Recognition of a Sphingomonadaceae (2Fe-2S)-binding protein by a helical minibinder

A surface that mixes hydrophobic side chains with charges of both signs poses an awkward problem: a partner must cover the nonpolar groups while compensating the charged ones for the water they lose. The site on this (2Fe-2S)-binding protein from Sphingomonadaceae was such a surface, built from strands and loops, and its partner was a 74-residue minibinder. All structures and outcomes described here were computed, and none was measured experimentally.

Target sequence: MSDFSFTPVLPLADLAEGTAVPVAPRGEAVLLCMDEGVVYAIENRCSHLSESLASGKIKWGCIACPIHGARFDLATGEALSGPAKKTIRSFAVRIRDGMIEIASNI

Starting binder sequence: QNHPKLSVEENARVLFQEFLKARRKGVKSPKEFLRKNKEMVFRHLEKYAEGGDNEFVDRLDEIMEELFREHKQQ

Predicted structure:
Amino acid sequence: MSDFSFTPVLPLADLAEGTAVPVAPRGEAVLLCMDEGVVYAIENRCSHLSESLASGKIKWGCIACPIHGARFDLATGEALSGPAKKTIRSFAVRIRDGMIEIASNI
Amino acid sequence: QNHPKLSVEENARVLFQEFLKARRKGVKSPKEFLRKNKEMVFRHLEKYAEGGDNEFVDRLDEIMEELFREHKQQ
């Protein structure tokens, strides 16, 4: 079991299917993504040039950086293709009382 | 090393055959196959896709779903 410091960050109703919403819990740049009914949380920074991923295209569990097309796994943050080579952070997600919450093991 | 490059359709057919193998083990759709096998898919495209993988990533699930519809009608 990881450290369970979960923080509410966004109402679930505010995250639409196929979209991404930036949040900043504890000052961390985090992106919430909805893909096929599942909520993911990853670092909102492409590991290539630190660009925001917030307008990136989401397809089959991946998000593409809108600038140079680097692609990351939504569940793990792993860099899958394009110019980015380093994994970005991913965060545990839970839904509680209509709120999306994330955990960090900082 | 120089790898032979495949067309968009040829790459999609190769990955579709891998999906059919996974289907025997319970994977129900090409989109599910792609989601579960991202690393293998991107390694394949890096090696065999002409001009990089951008066109394939944007269209791969749609092409494979079309192949699947045709497969089921035979």

The starting binder faced the site with helices 2 and 3, setting several side chains against target W60, in a loop. Each design was made from the best one so far, called the reference, and compared with it. The starting sequence was the first reference.

Design 1. D53A removed a carboxylate from the binder loop preceding helix 3, where D53 had no persistent contact with the target. Predicted binding was essentially unchanged, and the substitution was not kept. Alanine likewise found no partner, which probably explains the indifference. Next door, binder N54 exchanged its hydrogen bond to target R71 for one involving the backbone, and also bonded to target S81.

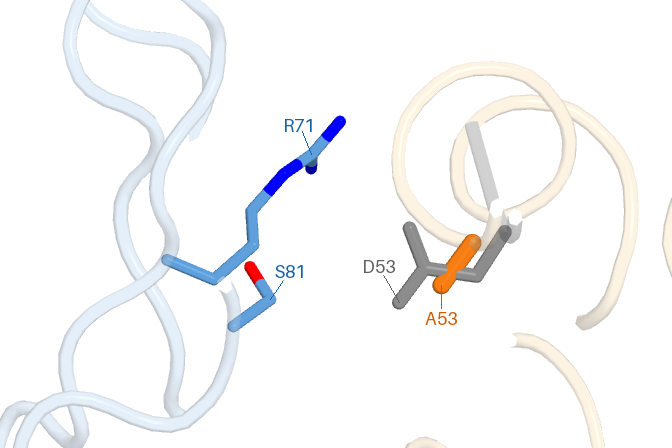
D53A near target R71 and S81, with the old side chain in gray, the new one in orange and target residues in blue. The close-ups each come from a single predicted structure, whose polar contacts are dashed; the text counts only contacts that most of the models share.

Design 2. F42M was combined with D58Q. F42, in helix 2, had nestled among target W60, R71, L80 and S81, while D58, in helix 3, had formed a salt bridge with target R71 and a backbone hydrogen bond with target K59. The pair was disfavored by the calculation and was dropped. The binder could not be placed reliably, so its new contacts were unknown. Loss of the aromatic ring, the negative charge or both may have been responsible.

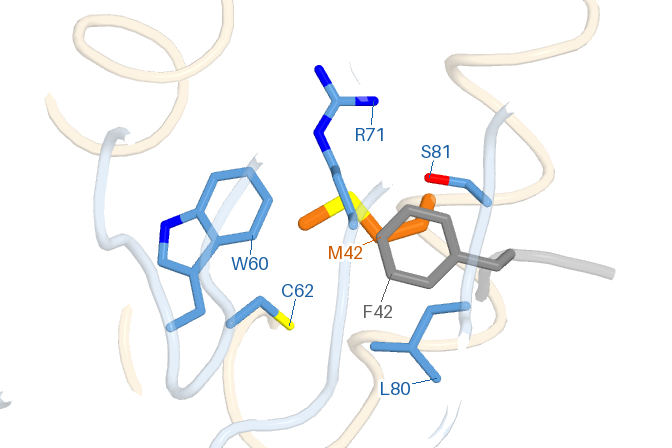
F42M, shown with target W60, C62, R71, L80 and S81.

Design 3. G52I put a branched side chain on a loop glycine that had made no lasting contact with the target. Predicted binding was improved, and this design became the reference. I52 formed a backbone hydrogen bond with target R71, and the surrounding interface shifted: binder L45, N54 and V57 met target W60, K57 and K59, respectively. Binder V57 and D58 let go of R71, and binder D61 no longer lay against W60. Since the isoleucine contact involved backbone, the benefit may have come from restricting a flexible loop more than from burying hydrophobic surface.

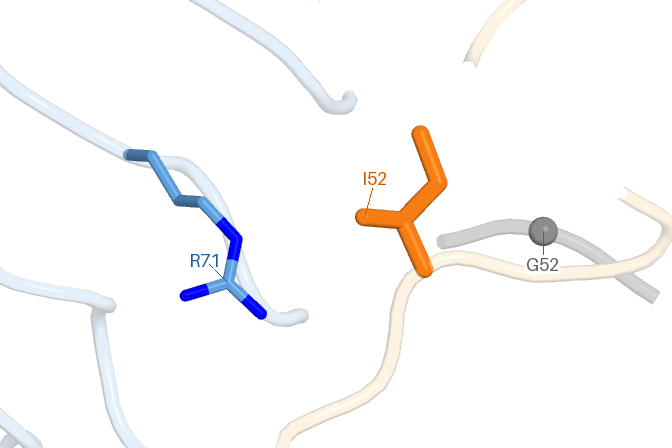
G52I beside target R71, with the old binder superimposed on the new pose.

Design 4. K31R exchanged one cation for another in helix 2, where the lysine had only grazed target E36. The design was predicted to bind about as well as the reference, which was retained. Arginine also stayed at the fringe of E36, apparently offering nothing that lysine lacked. Around target W60, binder D61 gained packing while binder V41 and L45 lost it.

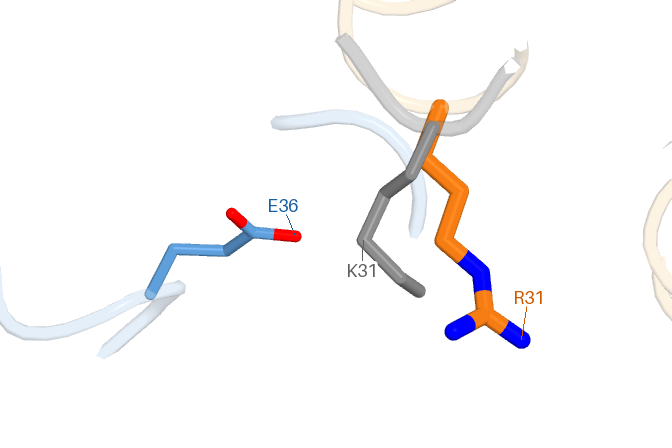
K31R and target E36.

Design 5. D61P replaced a helix 3 aspartate that had rested against target K59, paired with its charge and hydrogen-bonded to target W60. The substitution was predicted to destabilize the complex severely and was rejected. No dependable binding geometry emerged. Proline lacks both a carboxylate and the amide hydrogen that a helix uses, so it probably removed the polar contacts and disturbed the helix as well.

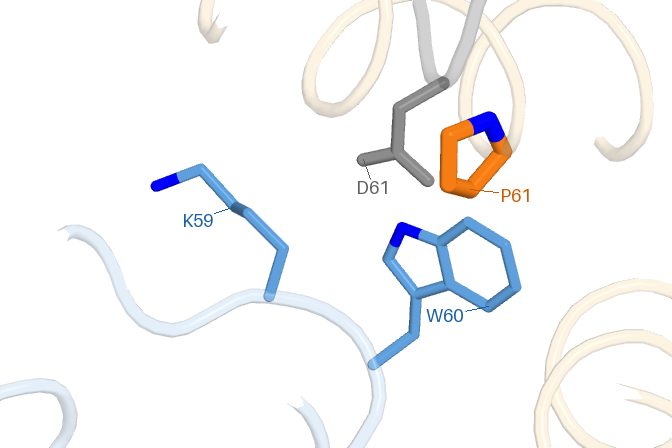
D61P, shown with target K59 and W60.

Design 6. K38W and F42W placed two indoles on helix 2. K38 had lain along target G61, C62, D73 and L80, forming a salt bridge with D73, and F42 had contacted target W60, R71, L80 and S81. This design was expected to be a much weaker binder, and the reference stood. Its position on the target was uncertain. Crowding and the loss of the lysine's charge were plausible causes, but the effects of the two substitutions could not be separated.

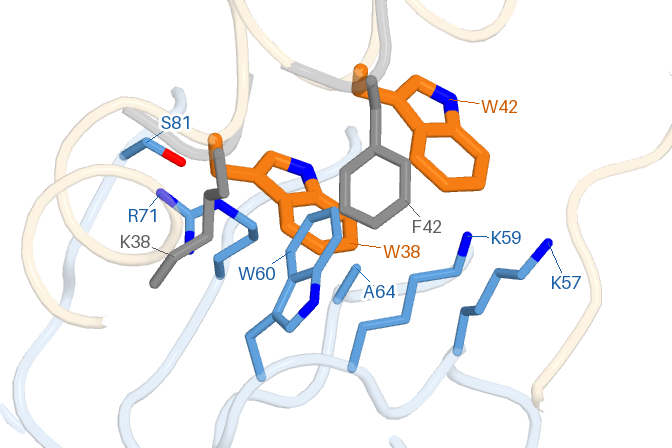
K38W and F42W with target K57, K59, W60, A64, R71 and S81, the old binder overlaid on the new pose.

Design 7. D58T neutralized a helix 3 aspartate that, in the current reference, formed salt bridges with target K57 and K59. Predicted binding was reduced, so aspartate was kept. Threonine made only glancing contact with K59, and packing was lost between binder K38 and target G61 and between binder D61 and target K59. The neighboring lysines on the target strand seemed to call for an anion, which a hydroxyl could not supply.

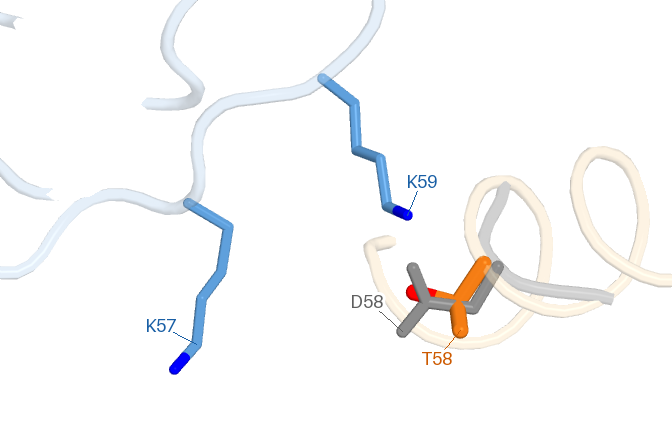
D58T alongside target K57 and K59.

Design 8. R35M and E46L made two charged positions on helix 2 hydrophobic. R35 had leaned on target W60, while E46 had contacted target S81 and hydrogen-bonded to the backbone of target G82. The design was predicted to bind worse and was set aside. M35 lay against target E36 and W60, but L46 merely brushed target L80 and S81. Leucine's inability to keep the hydrogen bond was a possible cause, although the missing charge at position 35 could also have mattered.

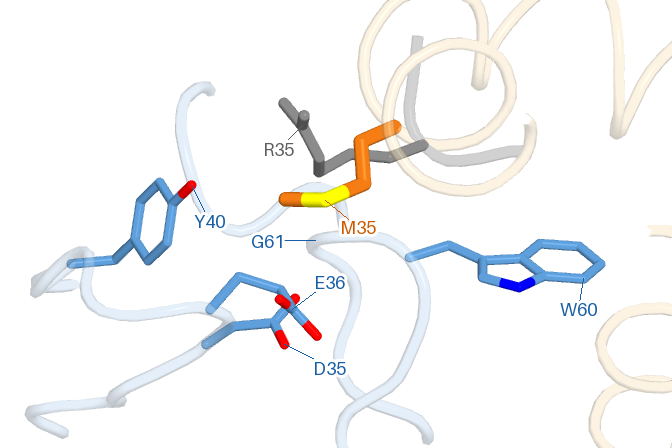
R35M among target D35, E36, Y40, W60 and G61.

Design 9. E39D and F42D introduced aspartates into helix 2. E39 had sat near the like charge of target E78, and F42 had occupied the patch formed by target W60, R71, L80 and S81. The calculation disfavored the combination, and neither substitution was kept. The binder adopted a different pose, in which D39 had no stable partner and D42 hydrogen-bonded to the backbone of target G82. A small anion probably suited the ring's former site poorly, though this design did not isolate that effect.

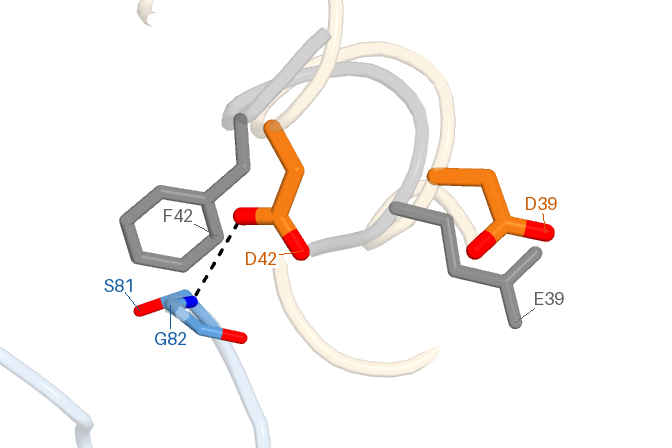
F42D and E39D with target S81 and G82, the old binder superimposed on the new pose.

Design 10. F42V changed the same phenylalanine alone, offering target W60, R71, L80 and S81 a smaller hydrophobic group. It was predicted to destabilize the complex, and F42 stayed. Valine still reached L80 and S81 but fell short of W60 and R71, and binder N54 lost its hydrogen bond to R71. Hydrophobicity alone thus appeared insufficient, and the breadth of the ring was probably needed to span the patch.

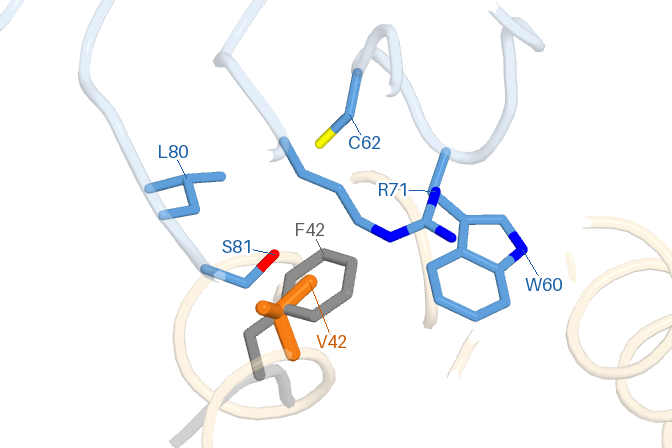
F42V, shown with target W60, C62, R71, L80 and S81.

Design 11. N54E and V57Y altered the early part of helix 3. N54 had touched target K57 and hydrogen-bonded to target R71, while V57 had rested on target K59 and W60. The result was expected to be a weaker binder and was not carried forward. E54 scarcely reached K57, despite the opposite charges, and Y57 settled against W60 and R71. Helix 2 contacts were reshuffled, and binder I52 lost its backbone hydrogen bond to R71. Disrupted hydrogen bonding around R71 may have outweighed the new packing, with either substitution a possible cause.

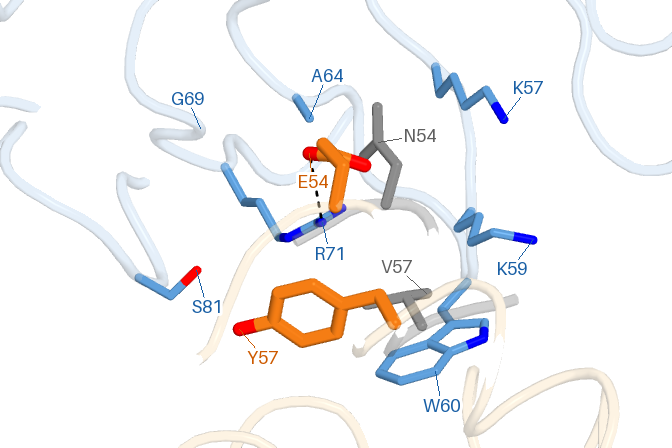
V57Y and N54E amid target residues including K57, K59, W60 and R71.

Design 12. E39R reversed the charge of the helix 2 glutamate that lay close to target E78. The substitution was predicted to stabilize the complex, and it joined G52I in a new reference. R39 formed a salt bridge with E78, and other contacts were undisturbed. The likely explanation was electrostatic: a repulsion between carboxylates had become an attraction.

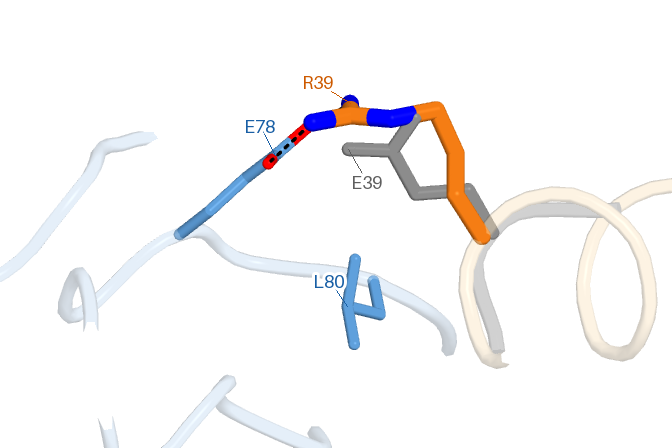
E39R beside target E78 and L80.

Design 13. K31R was made again, now in the reference bearing R39, where K31 still only skimmed target E36. Predicted binding was about the same, and lysine was retained. R31 had no sustained target contact. Binder K38 lost a hydrogen bond to the backbone of target G61, and binder L45 left target W60, without evident cost. Position 31 seemed too peripheral for the choice of cation to matter.

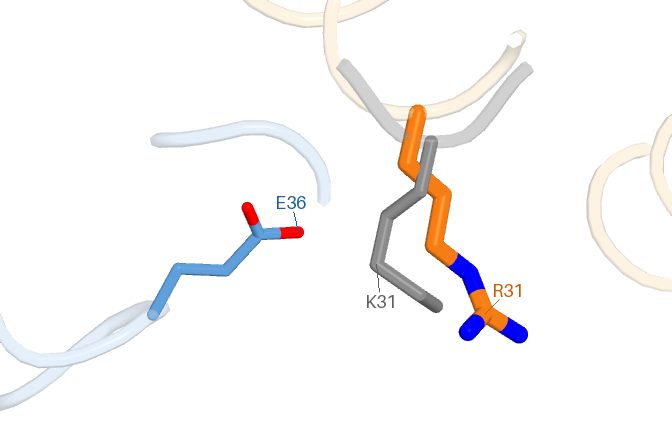
K31R, shown with target E36.

Design 14. I52F in the loop was paired with D58N in helix 3. I52 had made the backbone hydrogen bond to target R71, and D58 had paired with target K57 and K59. This design was predicted to bind worse, leaving the reference in place. F52 preserved the hydrogen bond and added packing against target R71 and S81, but N58 kept only a marginal contact with K59. Among other shifts, binder K38 lost packing against target D73. Neutralizing position 58 was the likelier cause, in keeping with D58T, although I52F was never examined alone.

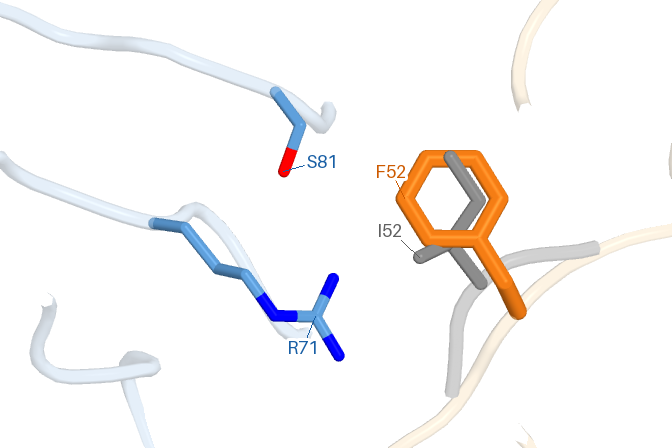
I52F near target R71 and S81.

Design 15. R35K replaced a helix 2 arginine that, in this reference, formed a salt bridge with target D35, hydrogen-bonded to target Y40 and lay against target E36 and W60. The calculation neither clearly favored nor disfavored it, and arginine remained. K35 gave up Y40 but formed salt bridges with D35 and E36 and contacted W60 and target G61. Binder K38 and D61 also gained contacts with W60. One long cation apparently substituted for the other through compensating interactions.

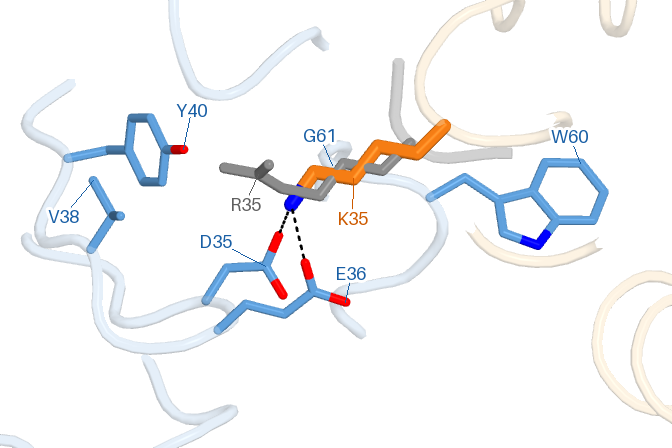
R35K among target D35, E36, V38, Y40, W60 and G61.

Design 16. D53S in the loop accompanied D61E in helix 3. D53 had lightly touched target R71, while D61 had lain against target K59, formed a salt bridge with it and hydrogen-bonded to target W60. Predicted binding was improved, and both substitutions entered the reference. S53 and E61 reproduced their predecessors' contacts. Elsewhere, binder K31 gained a salt bridge with target E36, and binder V41 and L45 withdrew from W60. The longer glutamate may have allowed a more comfortable fit, but the contacts did not clearly explain the gain, and neither substitution could be credited alone.

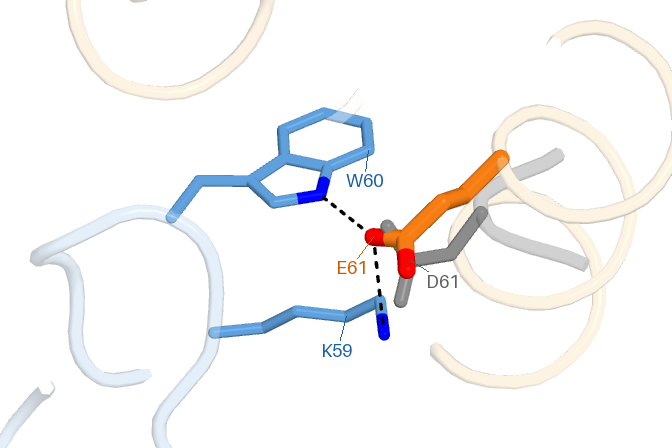
D61E, shown with target K59 and W60.

Design 16 was the best overall. It carried E39R, G52I, D53S and D61E, had a confidently modelled interface, and was predicted to bind far better than the starting design.

Final binder sequence: QNHPKLSVEENARVLFQEFLKARRKGVKSPKEFLRKNKRMVFRHLEKYAEGISNEFVDRLEEIMEELFREHKQQ

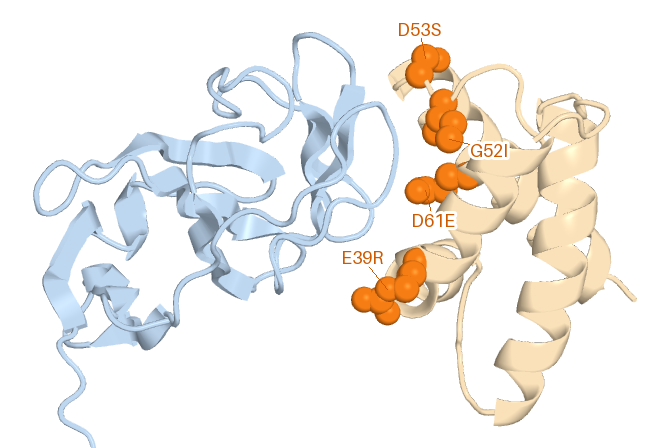
The whole final complex, with the target in pale blue, the binder in pale orange and side chains that differ from the start as orange spheres.

The predictions favored a binder that surrounded target W60 with close packing and matched the charges on either side. Binder L34, F42, V57 and L60 supplied the nonpolar contacts, and phenylalanine was preferred at position 42, where it also reached target R71, L80 and S81. Helix 2 offered cations to the target's acids: arginine or lysine at 35 for D35 and E36, lysine at 38 for D73, and arginine at 39 for E78, with either cation tolerated at 31. Helix 3 offered anions, with aspartate at 58 for target K57 and K59 and a carboxylate at 61 for K59. Between these groups, binder E46 hydrogen-bonded to target G82, while binder I52, favored over glycine, joined N54 in holding target R71.

The calculations argued against an acid facing target E78, a neutral residue at binder position 58, a small side chain at 42 and proline at 61. On the less direct evidence of paired substitutions, they also disfavored tryptophans at 38 and 42, hydrophobic replacements at 35 and 46, and glutamate at 54 together with tyrosine at 57.